A protein surface that mixes greasy side chains with charged and polar ones poses a problem of exchange. Covering the nonpolar groups is favorable, but each polar group that loses its water needs a new partner. Our site, on a PqqD family protein from Actinomycetes, spreads such a mixture over strands, loops and helices.

The target sequence: MYSLSKAITWNDVDDGAVILVHGTGEYLHIDSATCYAVQRLVNGSTLSQLIDELSKRYQEVTPEQLYSDYEDVLRILVGKGILEELQ

The starting design, a 90-residue minibinder: SAYSYAGRSPLANIFAGPLPNRTAEDIAYAKGLPLSEGERERAQRRHEARYEAFLRAWRKARRLDPSDPDYERRYREIVAEFERAVRAIR

This is the structural model for those sequences.
């Protein structure tokens, strides 16, 4: 579903990662939970599979809210050129 | 379990700061493309200074309370400070 763009630099930090986007020069920080989500999705998990796992960990949020939140984050990462959505 | 979603929302933890004033030399350095020794030294110095400026801004931003009525203003002030610091890098 997703691949990590080759046009970024990924630097692990204590609580996530700092990413430099080569084309824009933008830096952003993503937390450990987002790093995990990205790792799962680029390694072949679907968003539904990821949300099924996360919904078991969080008691205060519905699977629908999790799906919406992570879908929004993925749109941001694709829009910034960090992730590429595969067919 | 014990896990709380409020501290785990990915939207609340994304911080981004655009980098003004980048040159082709800076972009080539970031991509690992060939540069002369002088070009590499300049680009490396600028890259390290930008990265330090970003880390300082991010540390300030993560301490902000999203429920604060002034949250957006304080966030924009941190970003503006970051942009000024980056523009000052030679």
């Amino acid at each position: 579903m997703y691949s990590l763009s080759k046009a970024i630099t990924w630097n692990d930090v204590d609580d996530g990662a700092v990413i430099l986007v080569h084309g824009t020069g933008e830096y952003l920080h993503i937390d450990s939970a987002t790093c995990y989500a990205v790792q799962r999705l680029v390694n072949g998990s679907t968003l539904s599979q990821l949300i099924d796992e996360l919904s078991k960990r969080y008691q205060e949020v519905t699977p629908e809210q999790l799906y919406s939140d992570y879908e929004d984050v993925l749109r941001i990462l694709v829009g910034k050129g960090i992730l590429e959505e595969l067919q | 379990s014990a896990y709380s979603y409020a501290g785990r929302s990915p939207l609340a933890n994304i911080f981004a700061g655009p980098l003004p004033n980048r040159t082709a030399e800076d972009i080539a350095y970031a991509k690992g493309l060939p540069l002369s020794e002088g070009e590499r030294e300049r680009a490396q110095r600028r890259h390290e200074a930008r990265y330090e400026a970003f880390l300082r801004a991010w540390r300030k931003a993560r301490r902000l309370d999203p429920s604060d009525p002034d949250y957006e203003r304080r966030y924009r002030e941190i970003v503006a400070e970051f942009e000024r610091a980056v523009r000052a890098i030679r």

All structures and binding effects here are computed rather than measured. Each trial applies one or two swaps to the working design, meaning the best binder so far, and is compared with it.

Trial 1 is Y5F/R22I, which removes a hydroxyl from one binder loop position and a positive charge from another. The starting design has no reliable placement on the target, so neither Tyr5 nor Arg22 has assignable partners. Under Y5F/R22I, predicted binding is essentially unaffected. The placement stays uncertain, and we keep the starting design.

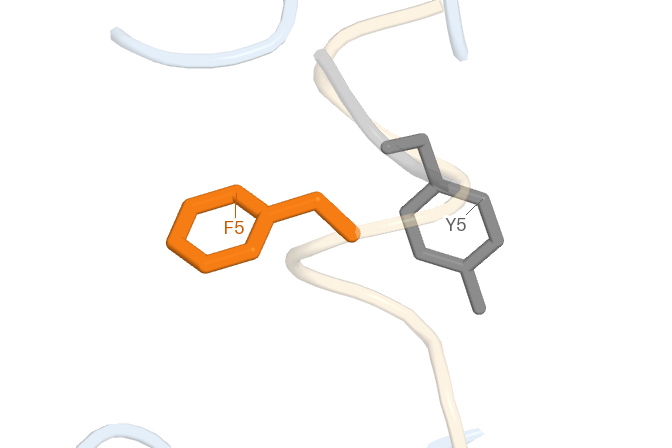
Y5F, with the old binder laid onto the new pose, the old side chain gray and the new one orange; target residues, blue in close-ups, are too distant to be drawn here. In every panel, a dashed line is a polar contact in that particular model; the text counts only contacts that most of the models share.

Trial 2, N13D/L55E, puts acids in place of the binder's Asn13, in a loop, and Leu55, in helix 2. Their partners are likewise unknown. The pair renders the binder less potent in the prediction. With neither version convincingly docked, contacts cannot tell us why, and both swaps are dropped.

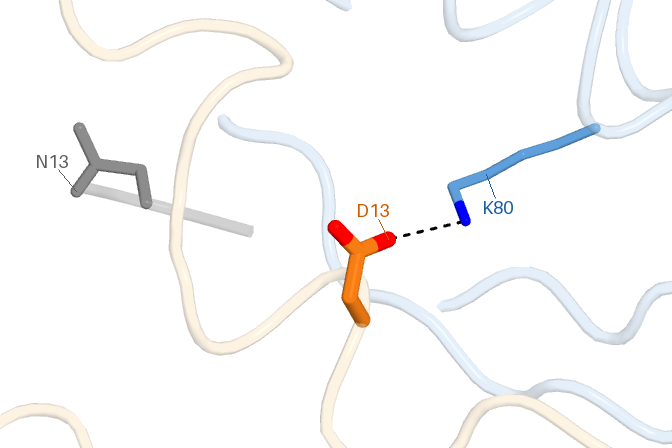
N13D near target Lys80, with the old binder laid onto the new pose.

Trial 3, A30L/K31N, changes neighbors in binder helix 1, Ala30 and Lys31, which also lack assignable contacts. Here's the takeaway: predicted binding improves, and this becomes the working design. The binder now has a defined position, in which Leu30 rests against target His22 and shares a backbone hydrogen bond with it, while Asn31 only grazes that histidine. The larger nonpolar side chain may supply a foothold, but we cannot divide the credit between the swaps.

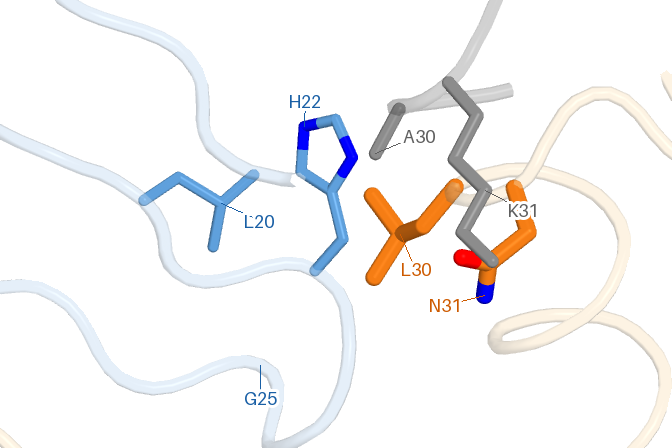
A30L/K31N with target Leu20, His22 and Gly25.

Trial 4 is F54I. Phe54, in binder helix 2, lies across the target's strand residues Val18, Tyr27, Leu28 and His29. Under F54I, modelled binding is worse, and the binder no longer docks with any certainty. Isoleucine is hydrophobic too, so the broad, flat ring is probably what suits this surface. Phe54 stays.

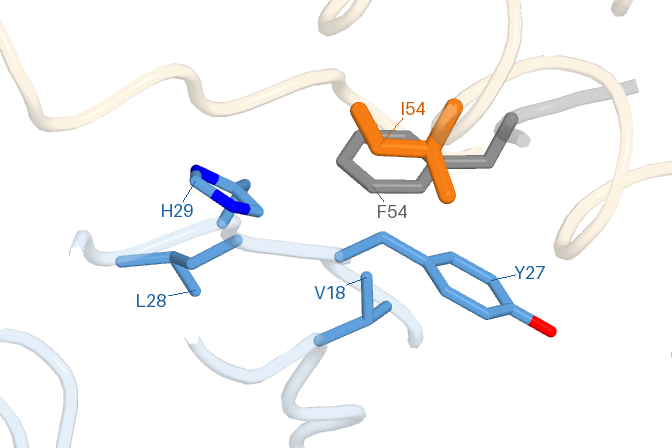
F54I with target Val18, Tyr27, Leu28 and His29.

Trial 5 is R22Y. The binder's loop residue Arg22 hydrogen-bonds to the backbone of target Gly23 and leans on Thr24 beside it. R22Y is predicted to render the binder more potent, and it joins A30L/K31N in the working design. Tyr22 bonds to the backbone of target His22 and covers His22, Thr24 and Gly25, suggesting that a ring fits this turn better than a flexible chain does.

The pose shifts as well. Binder Leu30 reaches target Leu20, and binder Asn31 closes in to hydrogen-bond with target His22, while the binder's Pro10 and Leu11 give up contacts with the target's Asp69, Tyr70 and Asp72.

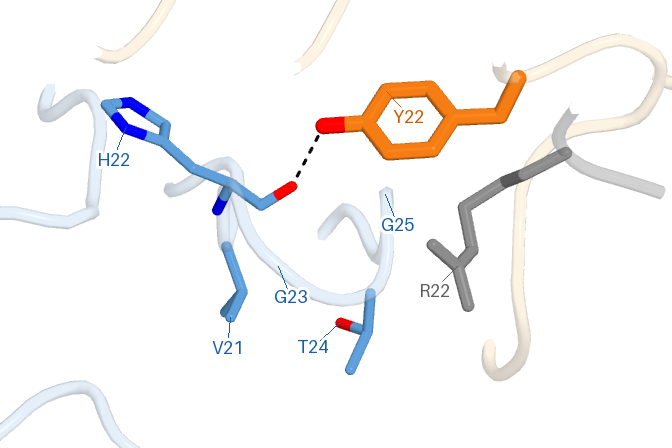
R22Y with the target segment from Val21 to Gly25.

Trial 6, H47L, replaces a histidine in binder helix 2 that just brushes target Leu20 and Tyr27. The takeaway is that computed binding holds steady. Leu47 only skims Tyr27. Elsewhere, binder Trp58 gains a hydrogen bond to target His29, but binder Leu19 and Asn31 lose contacts. Position 47 seems too peripheral for added hydrophobicity to pay, and His47 remains.

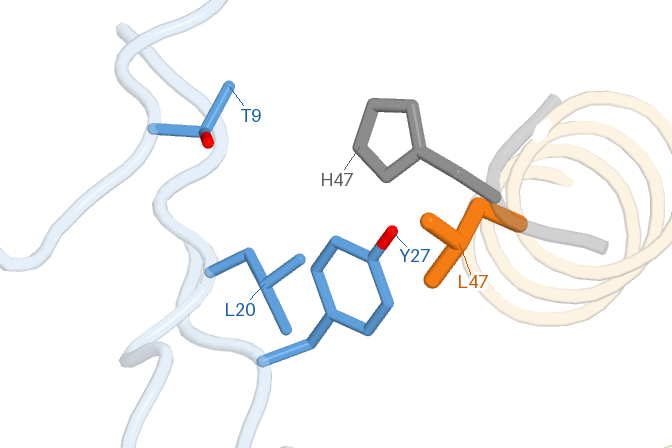
H47L with target Thr9, Leu20 and Tyr27.

Trial 7 is A16V, in the binder's strand, where Ala16 makes faint contact with target Glu26. Under A16V, predicted binding is about the same. Valine generally favors strands, but here it only glances off target Glu26 and Tyr27, presumably burying little new surface. The swap is not kept.

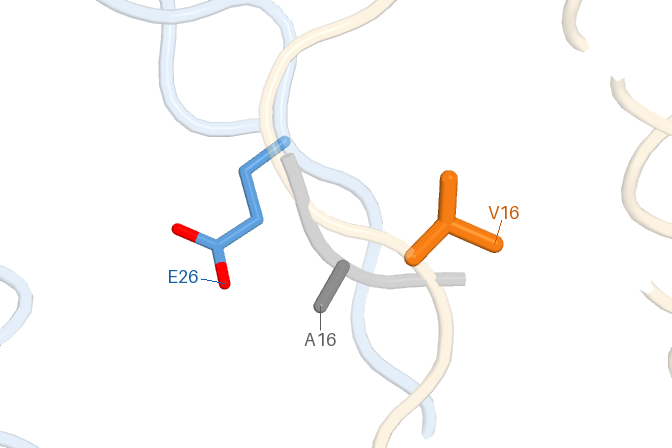
A16V with target Glu26.

Trial 8, L11F, enlarges a binder loop residue that sits against Ile76 on a target helix. It leaves the modelled binder neither more nor less potent. Phe11 spreads over target Leu28, Ile30, Ile76 and Leu77, a chemically well-matched patch, so the contacts do not explain the lack of gain. We keep Leu11.

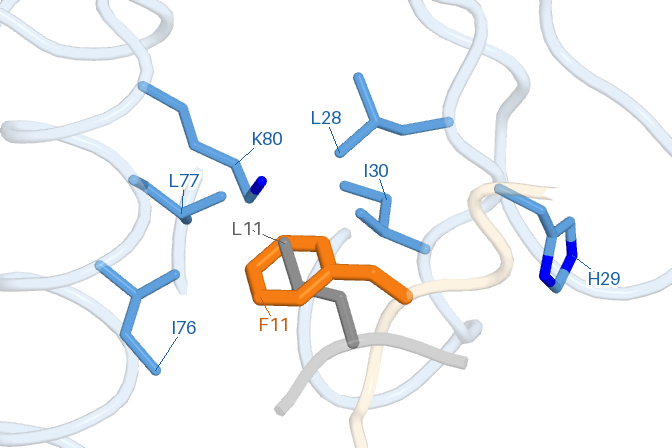
L11F with target residues including Leu28, Ile30, Ile76 and Leu77.

Trial 9, Y22S, keeps a hydroxyl at binder position 22 but removes the ring that covers target His22, Thr24 and Gly25. Here's the takeaway for Y22S: predicted binding deteriorates. Ser22 hydrogen-bonds to the backbone of target Thr24 but offers no packing. The pose moves, bringing binder Pro10 and Leu11 further onto the target helix while binder Leu19 and Asn31 lose contacts. Arginine, tyrosine and serine all bond to the backbone of this turn, so tyrosine's advantage likely lies in the surface it covers. Tyr22 stays.

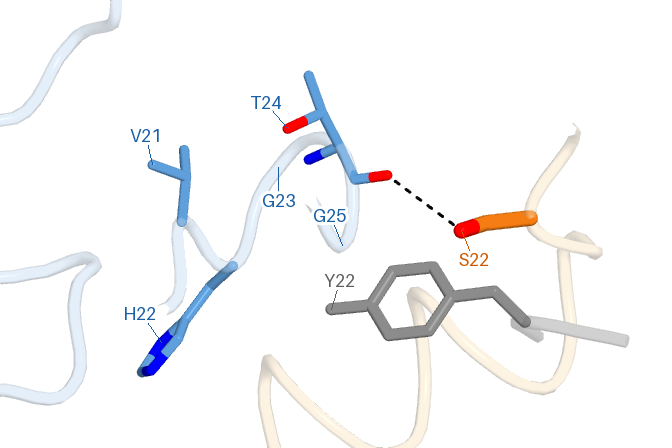
Y22S with the target segment from Val21 to Gly25.

Trial 10 is R50F/Y51N, in binder helix 2. Arg50 is at the fringe of target Tyr27, whereas Tyr51 nestles against target Asn11, Val18 and Tyr27 and has a backbone hydrogen bond with the last. Under R50F/Y51N, computed binding is far worse, and the pair is discarded. Asn51 keeps that bond and adds another to Tyr27, but the packing is gone, and Phe50 remains marginal. Loss of the Tyr51 ring is the likelier cause, although neither swap is tested alone.

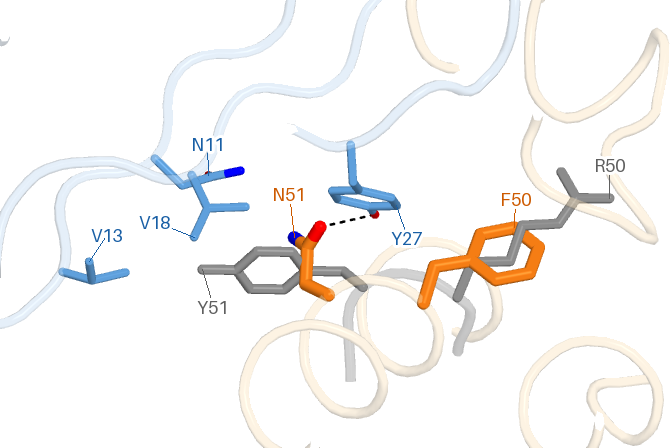
R50F/Y51N with target Asn11, Val13, Val18 and Tyr27.

Trial 11, R62N, replaces an arginine in binder helix 2 that forms a salt bridge with target Asp15. The swap is predicted to leave potency about where it was. Asn62 hardly reaches the aspartate. Salt bridges often yield little because both charges are already well served by water, which may be the case here. The working design keeps Arg62.

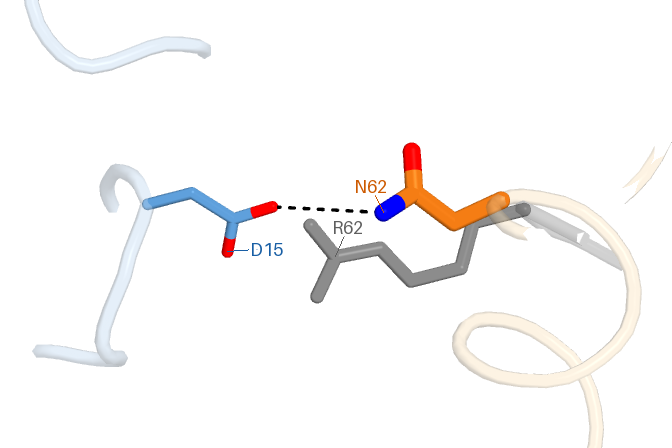
R62N with target Asp15.

Trial 12, A6E/L11I, alters two binder loop residues: Ala6, with no consistent partner, and Leu11, which meets target Ile76. The takeaway is that expected binding holds steady, so neither swap is adopted. Glu6 finds no partner either, while Ile11 contacts target Leu28, Ile30, Val73, Ile76 and Leu77. As with phenylalanine, wider contact from position 11 brings no evident benefit.

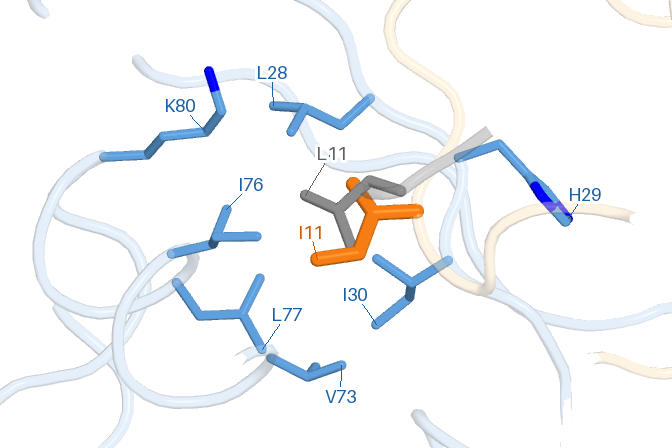
L11I with target residues including Leu28, Ile30, Val73, Ile76 and Leu77.

Trial 13 is G7D, at a binder loop glycine that lightly touches target Asp69. Under G7D, modelled binding is much the same. Asp7 has no lasting contact with the target, which may spare it repulsion from that acid. Binder Trp58 gains a hydrogen bond to target His29, but the working design is unchanged.

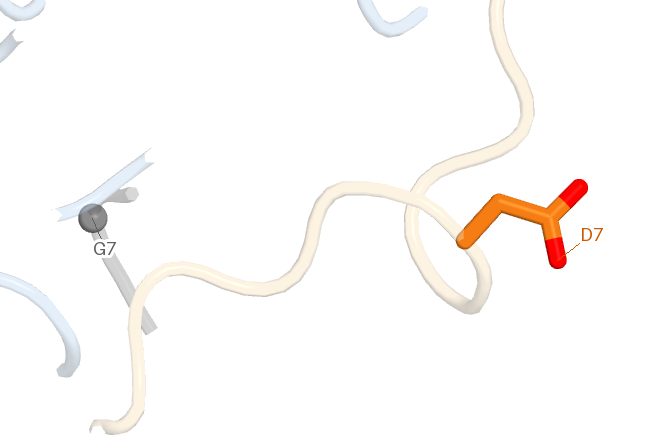
G7D, with the old binder laid onto the new pose and no target residue near enough to draw.

Trial 14 takes Y5F on its own. In the current pose, binder Tyr5 has no persistent target contact. Y5F renders the binder neither more nor less potent in the prediction. Phe5 settles against target Asp69, Tyr70 and Val73, and binder Tyr3 hydrogen-bonds to that aspartate. These contacts leave the flat result unexplained, and Tyr5 is retained.

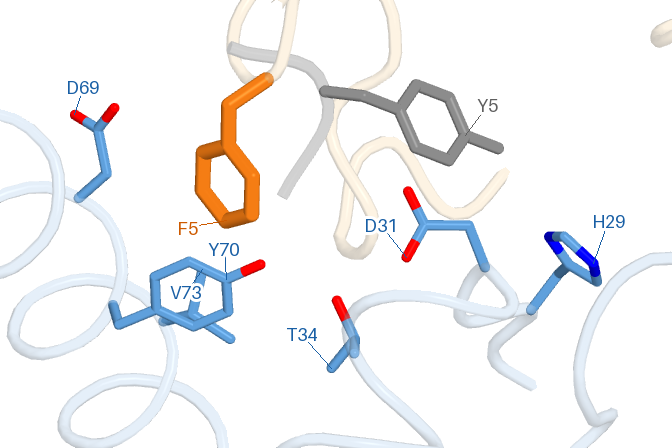
Y5F with target residues including Asp69, Tyr70 and Val73.

Trial 15 is G17L, in the binder's strand, where Gly17 is only loosely in touch with target Gly25 and Glu26. Here's the takeaway for G17L: predicted binding improves greatly, and the swap enters the working design. Leu17 makes a main-chain hydrogen bond with the main chain of target Tyr27. Binder Pro10 gains contact with target Tyr70, and binder Leu11 with target Asp72 and Val73. In exchange, binder Asn31 eases off target His22, and binder Tyr51 loses its backbone bond with target Tyr27.

Notice that glycine has the same backbone donor and acceptor as leucine. It is much more flexible, however, so leucine probably helps by favoring the extended shape needed to pair with the target's strand.

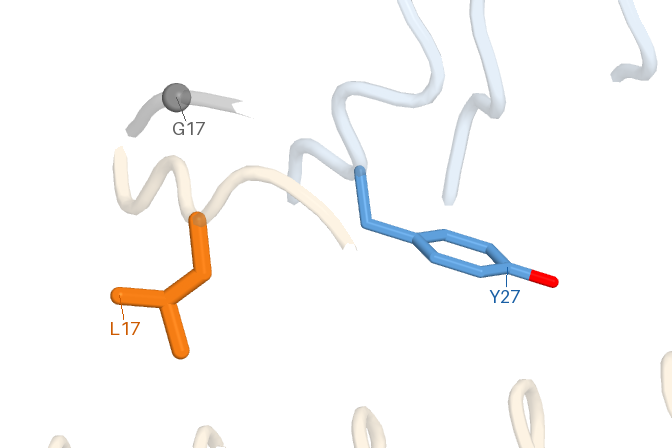
G17L with target Tyr27, the old binder laid onto the new pose.

Trial 16 is I14W/R62E. The binder's loop residue Ile14 rests on target Ile76, and its Arg62 pairs with target Asp15. Under I14W/R62E, computed binding is about unchanged. Trp14 reaches target Leu28, Ile30, Thr34, Val73, Ile76 and Leu77, hydrogen-bonding to the threonine, while Glu62 puts a negative charge near that of Asp15. A gain and a penalty may cancel, or both may be small. Neither swap is carried forward.

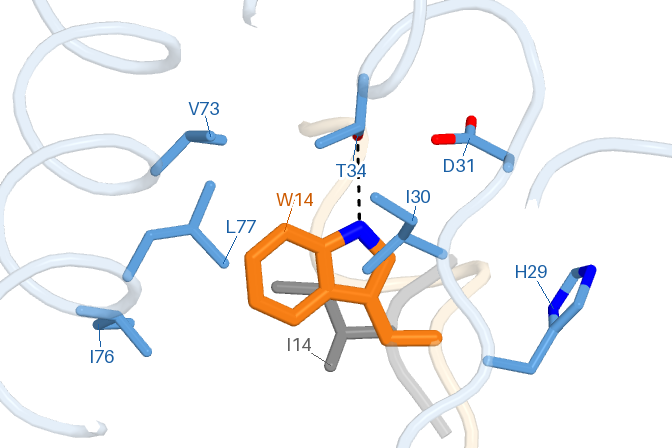
I14W with target residues including Ile30, Thr34, Val73, Ile76 and Leu77.

Trial 17, P18K, replaces a proline in the binder's strand that skirts target Gly25 and Glu26. The swap is expected to make the binder no more or less potent. Lys18 is just as distant from both, so its charge apparently finds little use in the glutamate. Binder Tyr3 picks up target Leu66, while binder Tyr5 leaves target Tyr58 and Leu66. Pro18 stays.

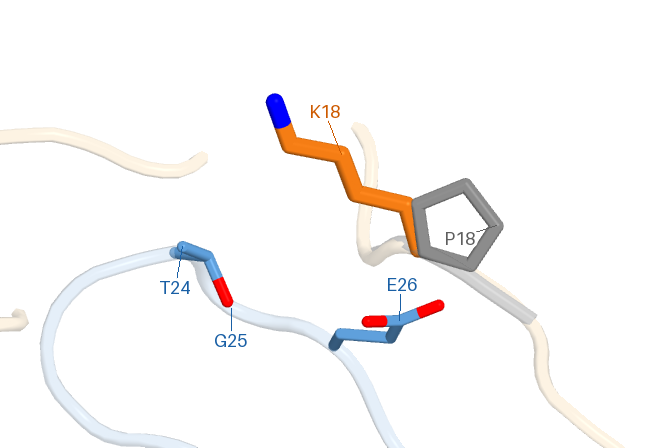
P18K with target Thr24, Gly25 and Glu26.

Trial 18 is A16V/W58Y. Binder Ala16 now lies against target Glu26 and Leu28, and Trp58, in binder helix 2, covers target Asp15 and His29 with a hydrogen bond to the histidine. The takeaway is that predicted binding holds steady. Val16 extends to target Lys80, and the binder's new Tyr58 preserves the tryptophan's contacts while adding a hydrogen bond to Asp15. Binder Tyr3 and Tyr5 change partners again. One polar aromatic seems able to stand in for another, but the pair is not adopted.

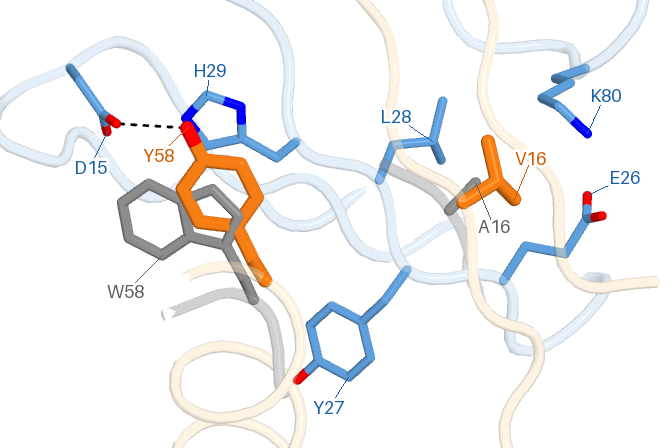
A16V/W58Y with target Asp15, Glu26, Tyr27, Leu28, His29 and Lys80.

The best design overall carries G17L/R22Y/A30L/K31N. It is predicted to bind far better than the start, with a confidently modelled interface.

Its sequence: SAYSYAGRSPLANIFALPLPNYTAEDIAYLNGLPLSEGERERAQRRHEARYEAFLRAWRKARRLDPSDPDYERRYREIVAEFERAVRAIR

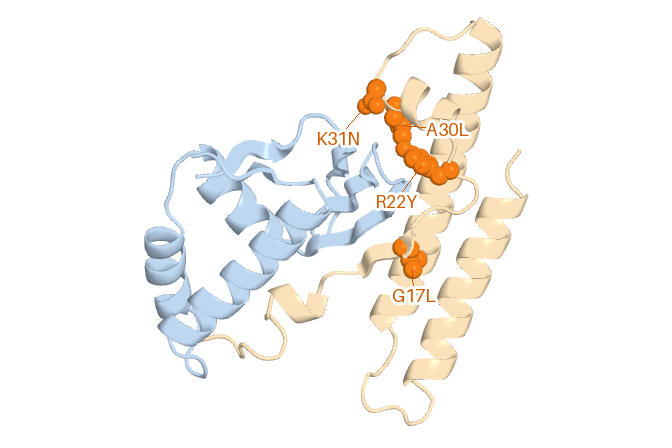
The whole final complex, with the target pale blue, the binder pale orange and the side chains that differ from the start as orange spheres.

What does this target want from a binder? The predictions favor a strand that pairs with its backbone, as binder Phe15, Leu17 and Leu19 do with target His29, Tyr27 and Gly25. Leucine is strongly preferred to glycine at position 17. They also favor aromatic rings over the target's strands around Val18 and Tyr27, supplied by binder Phe54 and probably Tyr51. At the target's turn from His22 to Gly25, they favor tyrosine at binder position 22, supported by nonpolar Leu30 and polar Asn31, which are tested only together.

The changes to avoid, by these predictions, are those that replace the rings at binder positions 22 and 54, and probably 51, with smaller side chains. The acidic pair N13D/L55E is also disfavored in the starting design, for unclear reasons. Extra nonpolar contact with the target's helices from binder positions 5 and 11 earns no clear reward, and the salt bridge from binder Arg62 appears dispensable. The modelled interface depends most on a paired backbone with aromatic side chains seated beside it.